The nanobody covered a mostly helical surface in the C-terminal half of its target, a bacterial DUF3791 domain-containing protein. This surface, which included a short loop between helices, mixed hydrophobic side chains with many acidic ones.

Target sequence: MLTKQRRNIINFMVACINEFSSKFGLSTTEAFDYLHKYNGIAFIKDHYEVEHCLGLEDTIEDLVVVCKNNGGLLT

Starting nanobody: QVQLQESGGGLVQAGGSLRLSCAASGNTSGIRVMGWYRQAPGKEREFVAAITIRGNTAYADSVKGRFTISRDNAKNTVYLQMNSLKPEDTAVYYCASPAYGYWGQGTQVTVSS

Modelled complex:
């Protein structure tokens, strides 16, 4: 019975990846690889309840911070 | 480093009210979101409410209409006004800034029937 919630999380994750891609001029694949490597994908999944209720720009700023704290260089 | 300090918890009768406070200290520049989570005995921690630096708010369905989150930027403090409290609201309430992994130590709220 979690199929709808899993779809919502996946859809939100895709939106974050696309917006991150646009912000940094990356391909979607490059954005996903960066976010995955620096714990951004895990952050989206683990904090979905808060982050999906915020403006997408706020979530992207959170992702920048999370990734930086895990070794990422994009600011 | 950021420290989060909760206060305002306690024992209250069902239908009553409490106001929790979360004071942030340290290098708080760049914190964009502050929120409240709670954990009841034997249950997983759950989201309660969050507020952004722009004032946008989010609430868990179970508290909408009863709880109000607000902030005082001058004091680096976030408040949770909890009205119409129910025994189901009994939990340890944690203040958090999720993007940075900062969590307070928690404050106990107990709602008696």
């Amino acid at each position: 019975m979690l199929t709808k919630q899993r779809r919502n999380i996946i859809n939100f994750m895709v939106a974050c990846i696309n917006e991150f891609s646009s912000k940094f001029g990356l391909s979607t694949t490059e954005a996903f690889d960066y976010l995955h490597k620096y714990n951004g994908i895990a952050f989206i999944k683990d904090h979905y309840e808060v982050e999906h209720c915020l403006g997408l720009e706020d979530t992207i700023e959170d992702l920048v911070v999370v990734c930086k704290n895990n070794g990422g260089l994009l600011t | 480093q950021v420290q989060l300090q909760e206060s305002g918890g306690g024992l209250v009768q069902a239908g009553g009210s409490l106001r929790l406070s979360c004071a942030a200290s340290g290098n708080t520049s760049g914190i964009r979101v502050m929120g409240w989570y709670r954990q009841a005995p034997g249950k997983e921690r759950e989201f309660v409410a969050a507020i952004t630096i722009r004032g946008n708010t989010a609430y868990a369905d179970s508290v909408k209409g009863r709880f109000t989150i607000s902030r005082d930027n001058a004091k680096n403090t976030v408040y949770l006004q909890m009205n119409s409290l129910k025994p189901e609201d009994t939990a340890v309430y944690y203040c958090a800034s999720p993007a940075y992994g900062y969590w307070g130590q928690g404050t106990q709220v107990t709602v008696s029937s």

All structures, and every gain, loss or tie in binding described here, were computed rather than measured. Residues are numbered sequentially along each chain, without an antibody numbering scheme. Each variant was built from and compared with the reference, meaning the best design up to that point, initially the starting nanobody. Substitutions always belong to the binder.

## Variant 1: V33D+Y100F

Binder V33, in CDR1, rested on target L54, and Y100, in CDR3, lay against target V65. With V33D+Y100F, predicted binding went down. The variant could not be placed reliably on the target, so its contacts were unknown. An aspartate may have been unwelcome on so acidic a surface, but the loss of the tyrosine hydroxyl could also have mattered.

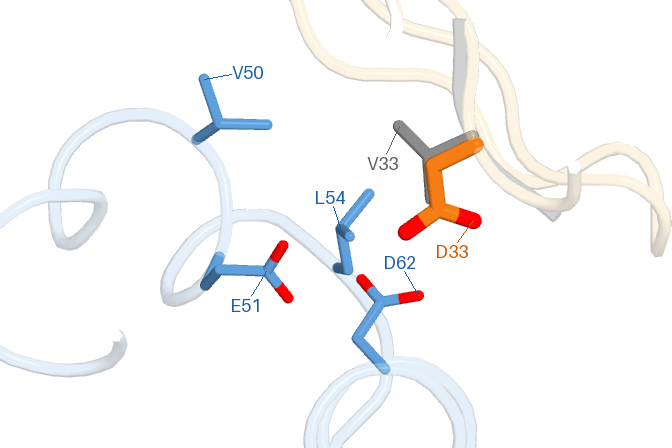
V33D near target V50, E51, L54 and D62, with the old side chain in gray, the new one in orange and target residues in blue. Only one of the repeated predictions is pictured each time, with dashes for its possible hydrogen bonds; the text follows the consensus of the predictions, so the two can differ.

## Variant 2: R32K+A99L

Binder R32, in CDR1, touched target E61, while A99, in CDR3, sat against target F43 and D62. With R32K+A99L, the binder likely ranked below the reference. Again no trustworthy arrangement of the complex emerged, leaving no contacts to explain the decline or assign it to either substitution.

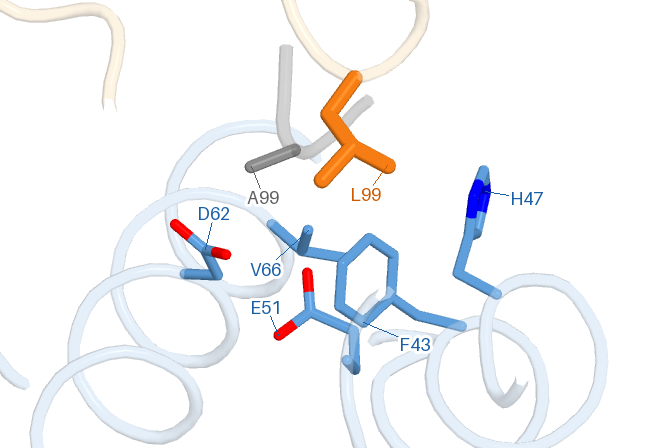
A99L with target F43, H47, E51, D62 and V66.

## Variant 3: P98Y+A99I

In CDR3, P98 contacted target H47, next to A99 on target F43 and D62. The binder carrying P98Y+A99I was predicted to roughly match the reference, which was retained. Y98 spread over target F43, H47 and V50 and hydrogen-bonded to E51, while I99 added target V65. CDR2 also gained contacts with target L54, E57 and D58. Both larger side chains evidently fitted, but the contacts did not explain why no benefit followed.

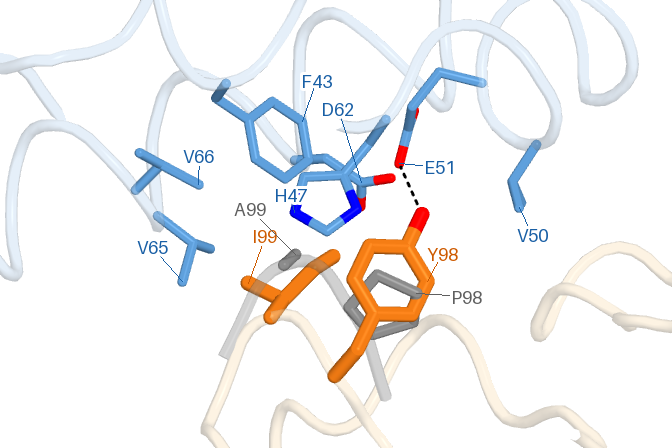
P98Y+A99I with target F43, H47, V50, E51, D62 and V65.

## Variant 4: R54Y+A99V

Binder R54, in CDR2, only grazed target D58, and A99 lay on target F43 and D62. Modelled binding after R54Y+A99V was about the same, and neither substitution was kept. Y54 settled against target D58 and hydrogen-bonded to it, while V99 extended to target V65. The new hydrogen bond may have offset the loss of a positive charge near acidic residues.

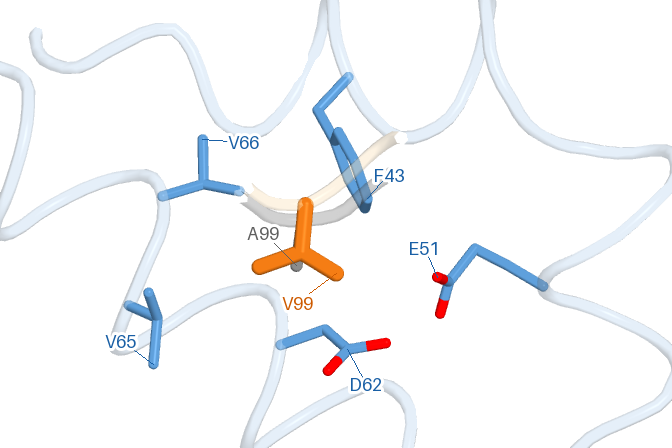
A99V with target F43, E51, D62, V65 and V66.

## Variant 5: R32E+A99M

This variant reversed the charge of R32, which touched target E61, and lengthened A99, which touched target F43 and D62. With R32E+A99M, predicted binding stayed about level, and the reference stood. The nanobody shifted, however. E32 met target V66 and hydrogen-bonded to N69, while M99 lay among target N39, A42, F43, H47 and V66. Binder V33 gained target F43, H47 and V50, but binder F47, T52 and Y100 lost their contacts with target V50, L54 and V65, respectively. One set of interactions seemed to have been traded for another of similar worth.

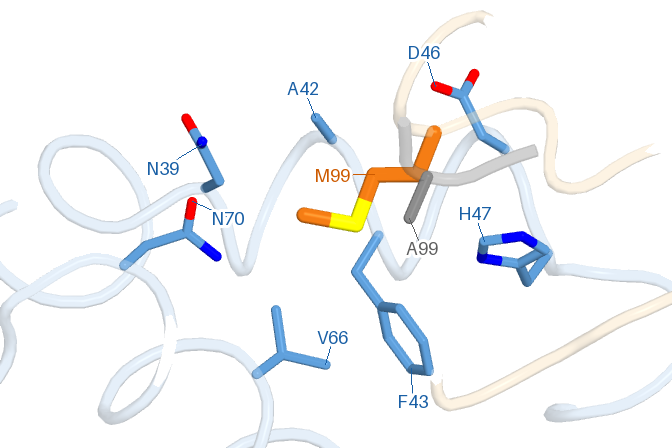
A99M with target N39, A42, F43, H47 and V66, the old binder superimposed on the new pose.

## Variant 6: T52S+Y100L

Binder T52, in CDR2, leaned on target L54, and Y100 on target V65. With T52S+Y100L, the binder likely ranked above the reference, and it became the new reference. S52 lay against target D58 and hydrogen-bonded to it, while L100 preserved the contact with target V65. Binder N56 also gained contact with target L54 and a hydrogen bond to D58. The smaller serine may have let CDR2 settle around the aspartate, and leucine was a natural partner for valine, but their contributions could not be separated.

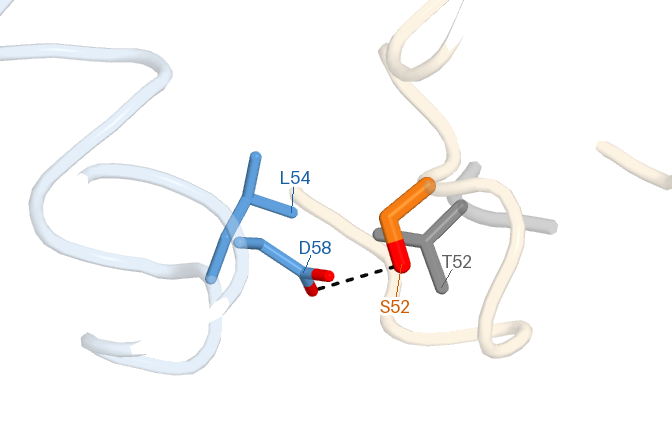
T52S with target L54 and D58.

## Variant 7: T28I+P98I

Binder T28, in CDR1, had no consistent contact with the target, and P98 now only brushed target F43 and H47. The binder carrying T28I+P98I was predicted to outperform the reference, and both substitutions were carried forward. I98 nestled against target F43, H47 and V50, whereas I28 still made no lasting contact. Binder R32, S52 and R54 gained packing against target V65, L54 and D58, respectively. Better coverage of a largely hydrophobic patch by I98 was the likelier cause, although an indirect effect of I28 remained possible.

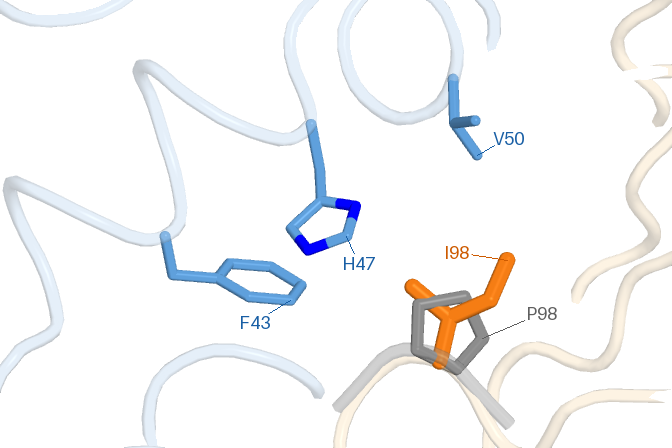
P98I with target F43, H47 and V50.

## Variant 8: S52N+A58G

Binder S52 touched target L54 and D58, hydrogen-bonding to the latter, and A58, also in CDR2, rested on target C53. Predicted binding after S52N+A58G was much weaker. N52 kept the serine's contacts, but G58 scarcely reached target C53. Binder R32, V33 and R54 also lost packing against target V65, D62 and E57, respectively. The bulkier asparagine, the missing methyl group or both may have disturbed the seating of the loops.

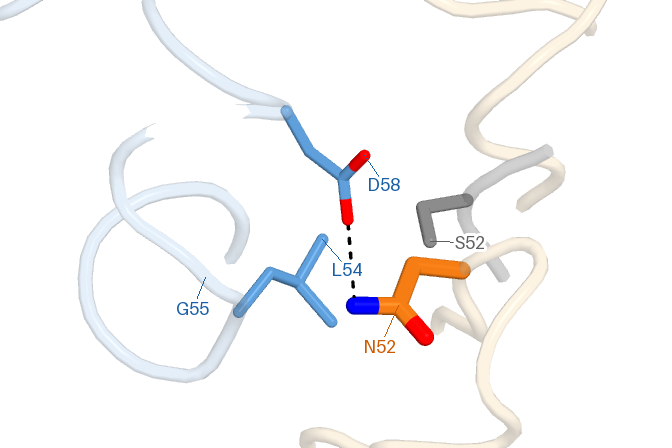
S52N with target L54, G55 and D58.

## Variant 9: V33D+S52A

Binder V33 lay against target L54 and D62, and S52 touched target L54 and hydrogen-bonded to D58. With V33D+S52A, computed binding fell. D33 kept the valine's neighbours but placed a negative charge close to target E51, D58 and D62. A52 still touched target D58, without the hydrogen bond or the L54 contact. Charge repulsion, consistent with variant 1, and removal of the hydroxyl were both plausible causes.

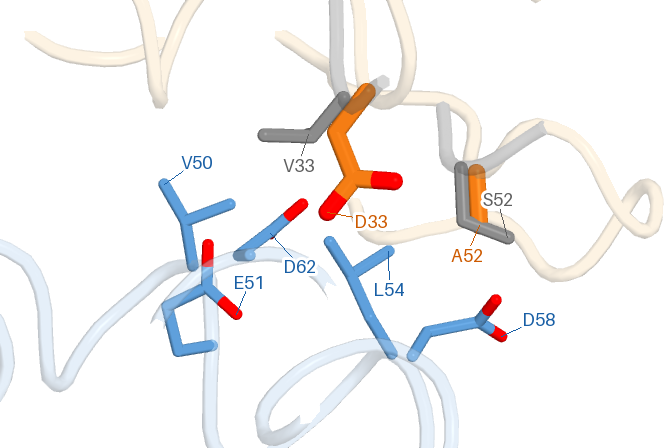
V33D+S52A with target V50, E51, L54, D58 and D62.

## Variant 10: S52N+I98P

Binder S52 engaged target L54 and D58, while I98 covered target F43, H47 and V50. With S52N+I98P, the binder likely ranked far below the reference. N52 hydrogen-bonded to target D58 and the L54 backbone, but the restored proline retained only target H47. Binder R32 moved its salt bridge from target E61 to D58 and lost V65. Uncovering the hydrophobic patch probably contributed, though both variants with N52 had now suffered large predicted losses, casting suspicion on the asparagine too.

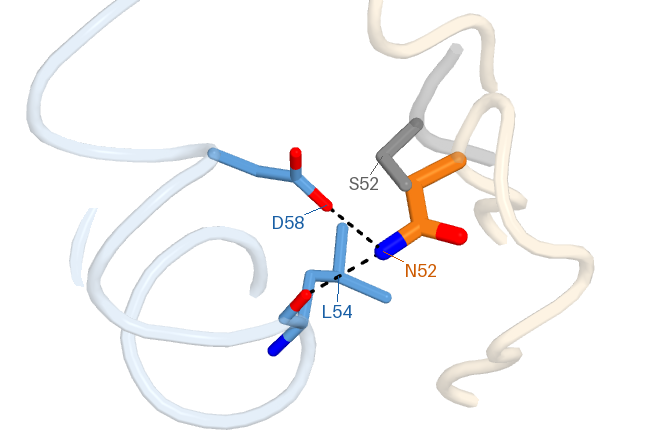
S52N with target L54 and D58.

## Variant 11: I98S+L100S

In CDR3, I98 covered target F43, H47 and V50, and L100 rested on target V65. The binder carrying I98S+L100S was predicted to underperform the reference. S98 only skimmed target F43 and H47, as S100 did target V65 and N69, and contacts from CDR1 and CDR2 were lost as well. The serines were probably too short and polar to cover these surfaces.

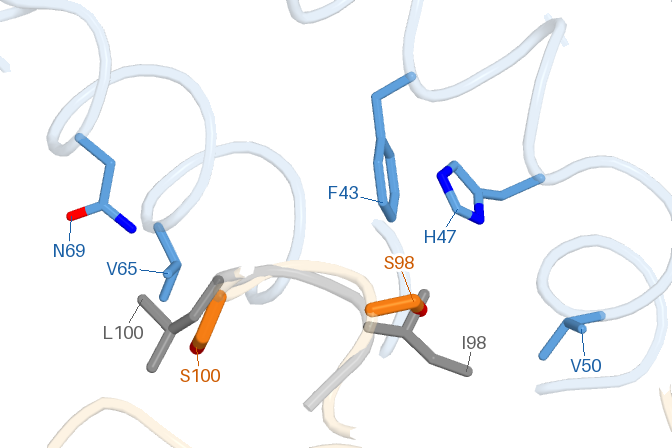
I98S+L100S with target F43, H47, V50, V65 and N69.

## Variant 12: R54K+L100V

In this reference, binder R54 lay along target E57 and D58 and formed salt bridges with both and with E61, while L100 contacted target V65. Modelled binding after R54K+L100V was much weaker. K54 bridged to target E57 and D58 but not E61, and V100 hardly reached target V65 or N69. A new salt bridge from binder R32 to target D62 did not compensate. Although charge and hydrophobicity were conserved, the shorter side chains probably lacked the necessary reach.

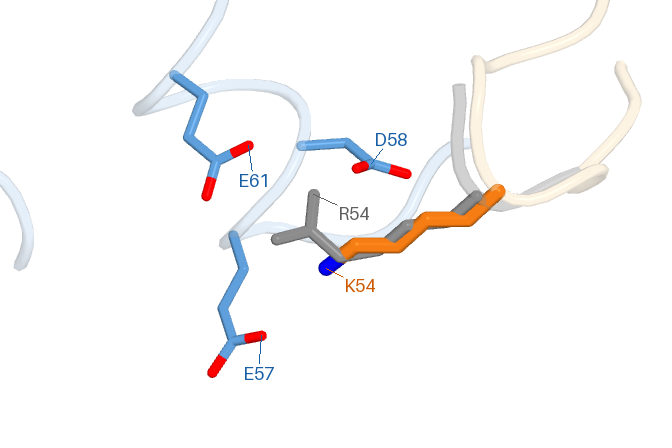
R54K with target E57, D58 and E61.

## Variant 13: V33H+R54N

Binder V33 touched target L54 and D62, and R54 paired with target E57, D58 and E61. With V33H+R54N, predicted binding declined. H33 stayed on target L54 and hydrogen-bonded to D62, while N54 offered only a hydrogen bond to target D58. Binder A50 and S52 lost target V50 and L54, respectively. Neutral hydrogen bonds seemed a poor exchange for the salt bridges, though the larger histidine may also have interfered.

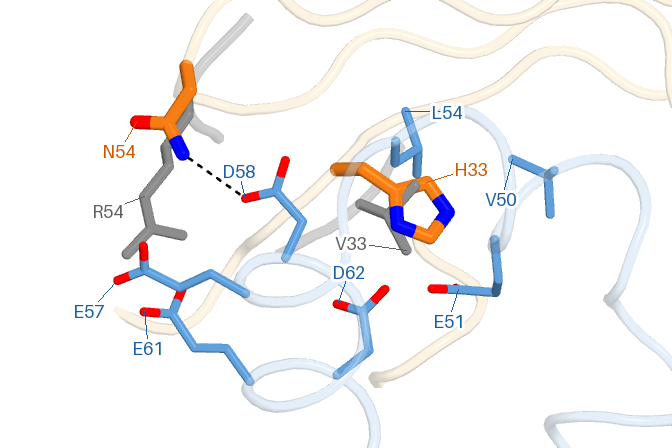
V33H+R54N with target V50, E51, L54, E57, D58, E61 and D62.

## Variant 14: A50D+T57M

In CDR2, A50 sat against target V50, and T57 lightly touched target C53 and L54. With A50D+T57M, the binder likely ranked far below the reference. D50 remained against target V50 and hydrogen-bonded to H47, whereas M57 only grazed target E49 and V50. Binder R32, V33 and S52 lost packing against target V65, D62 and L54, respectively. Pressing a carboxylate against a hydrophobic residue on an acidic target was the more plausible penalty, although the methionine was not tested separately.

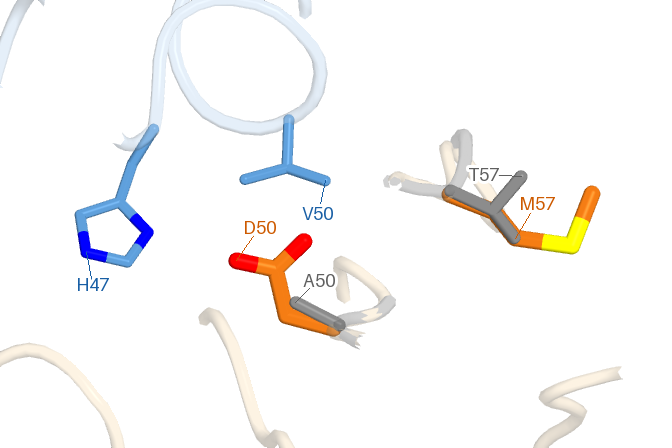
A50D+T57M with target H47 and V50, the old binder superimposed on the new pose.

## Variant 15: R54K+A58Y

Binder R54 bridged to target E57, D58 and E61, and A58 contacted target C53. The binder carrying R54K+A58Y was predicted to bind less well than the reference. Y58 spread across target E49, V50 and C53 and hydrogen-bonded to E49, but K54 again missed target E61. The tyrosine appeared to find room, so the lysine's narrower hold on the acidic cluster was the more evident cause.

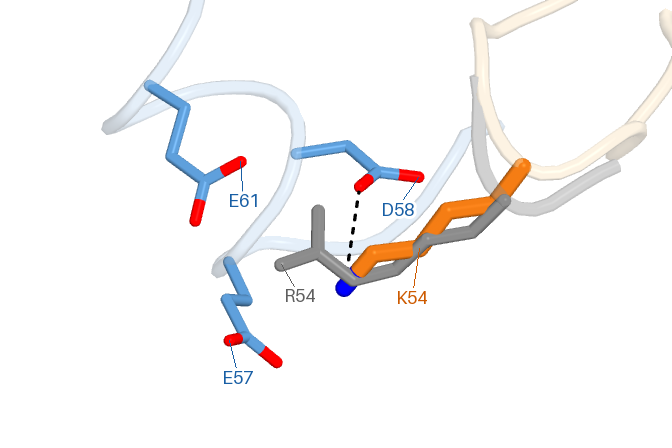
R54K with target E57, D58 and E61.

## Variant 16: I53T+N56R

In CDR2, I53 only brushed target D58, while N56 touched target L54 and hydrogen-bonded to D58. Predicted binding after I53T+N56R was stronger, and this variant became the reference. R56 lay across target L54 and G55 and formed a salt bridge with D58, whereas T53 made only glancing contact with target D58 and E61. Arginine probably suited the site because its long chain could cover the loop while its charged tip met the aspartate. The threonine may also have helped by removing a hydrophobic group from acidic surroundings.

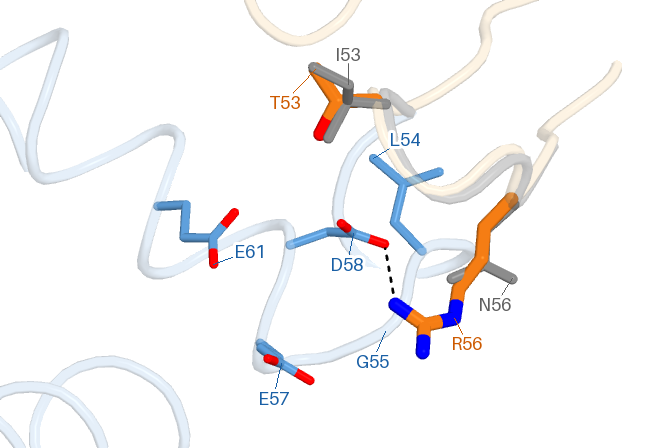
I53T+N56R with target L54, G55, E57, D58 and E61.

## Variant 17: R54K+T57W

Binder R54 both lay against and charge-paired with the target's acidic cluster, while T57 skirted target C53 and L54. With R54K+T57W, computed binding went down. K54 kept the salt bridges to target E57, D58 and E61 but lost the packing against E57 and D58. W57, despite its size, made no closer contact than threonine. Together with the other lysine variants, this suggested that arginine's broad guanidinium group offered more than charge, although R54K was never tested alone.

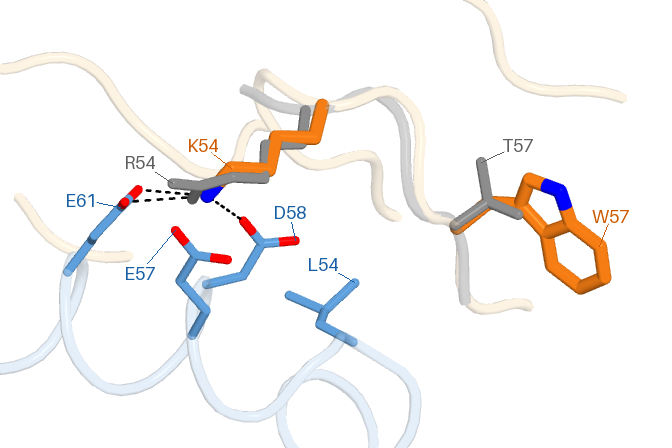
R54K+T57W with target L54, E57, D58 and E61.

## The resulting design and the target's preferences

The best design overall was variant 16, which carried T28I+T52S+I53T+N56R+P98I+Y100L. It was predicted to bind far better than the starting nanobody, and its interface was modelled with confidence.

Final nanobody: QVQLQESGGGLVQAGGSLRLSCAASGNISGIRVMGWYRQAPGKEREFVAAISTRGRTAYADSVKGRFTISRDNAKNTVYLQMNSLKPEDTAVYYCASIALGYWGQGTQVTVSS

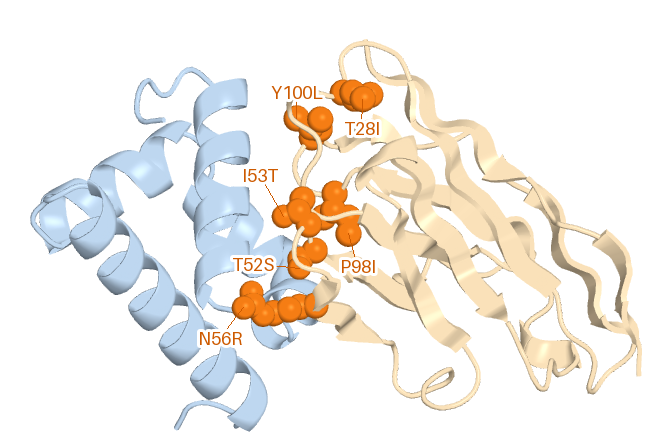
The final complex, with the target in pale blue, the binder in pale orange and side chains that differ from the start as orange spheres.

Because substitutions came in pairs, preferences at single positions remained inferences. On the target's acidic stretch, the predictions favored arginines at binder positions 54 and 56, the former spanning target E57, D58 and E61 and the latter covering target L54 and G55 while pairing with D58. They also favored a small hydrogen-bond donor, serine, at binder position 52 beside target D58. Binder R32 added a salt bridge to target E61 and contact with V65.

On the more hydrophobic surfaces, the predictions favored aliphatic side chains of sufficient reach: isoleucine at binder position 98 for target F43, H47 and V50, and leucine at 100 for target V65. Binder V33, framework F47, A50 and A58 completed the interface against target D62, E49, V50 and C53. Enlarging binder position 99 or 57 brought no predicted gain.

The predictions disfavored binders with aspartate at 33 or 50, asparagine or alanine at 52, lysine or asparagine at 54, glycine at 58, or shorter side chains at 98 and 100. Overall, they favored well-fitted arginines over the target's acidic residues and close aliphatic packing over its hydrophobic ones.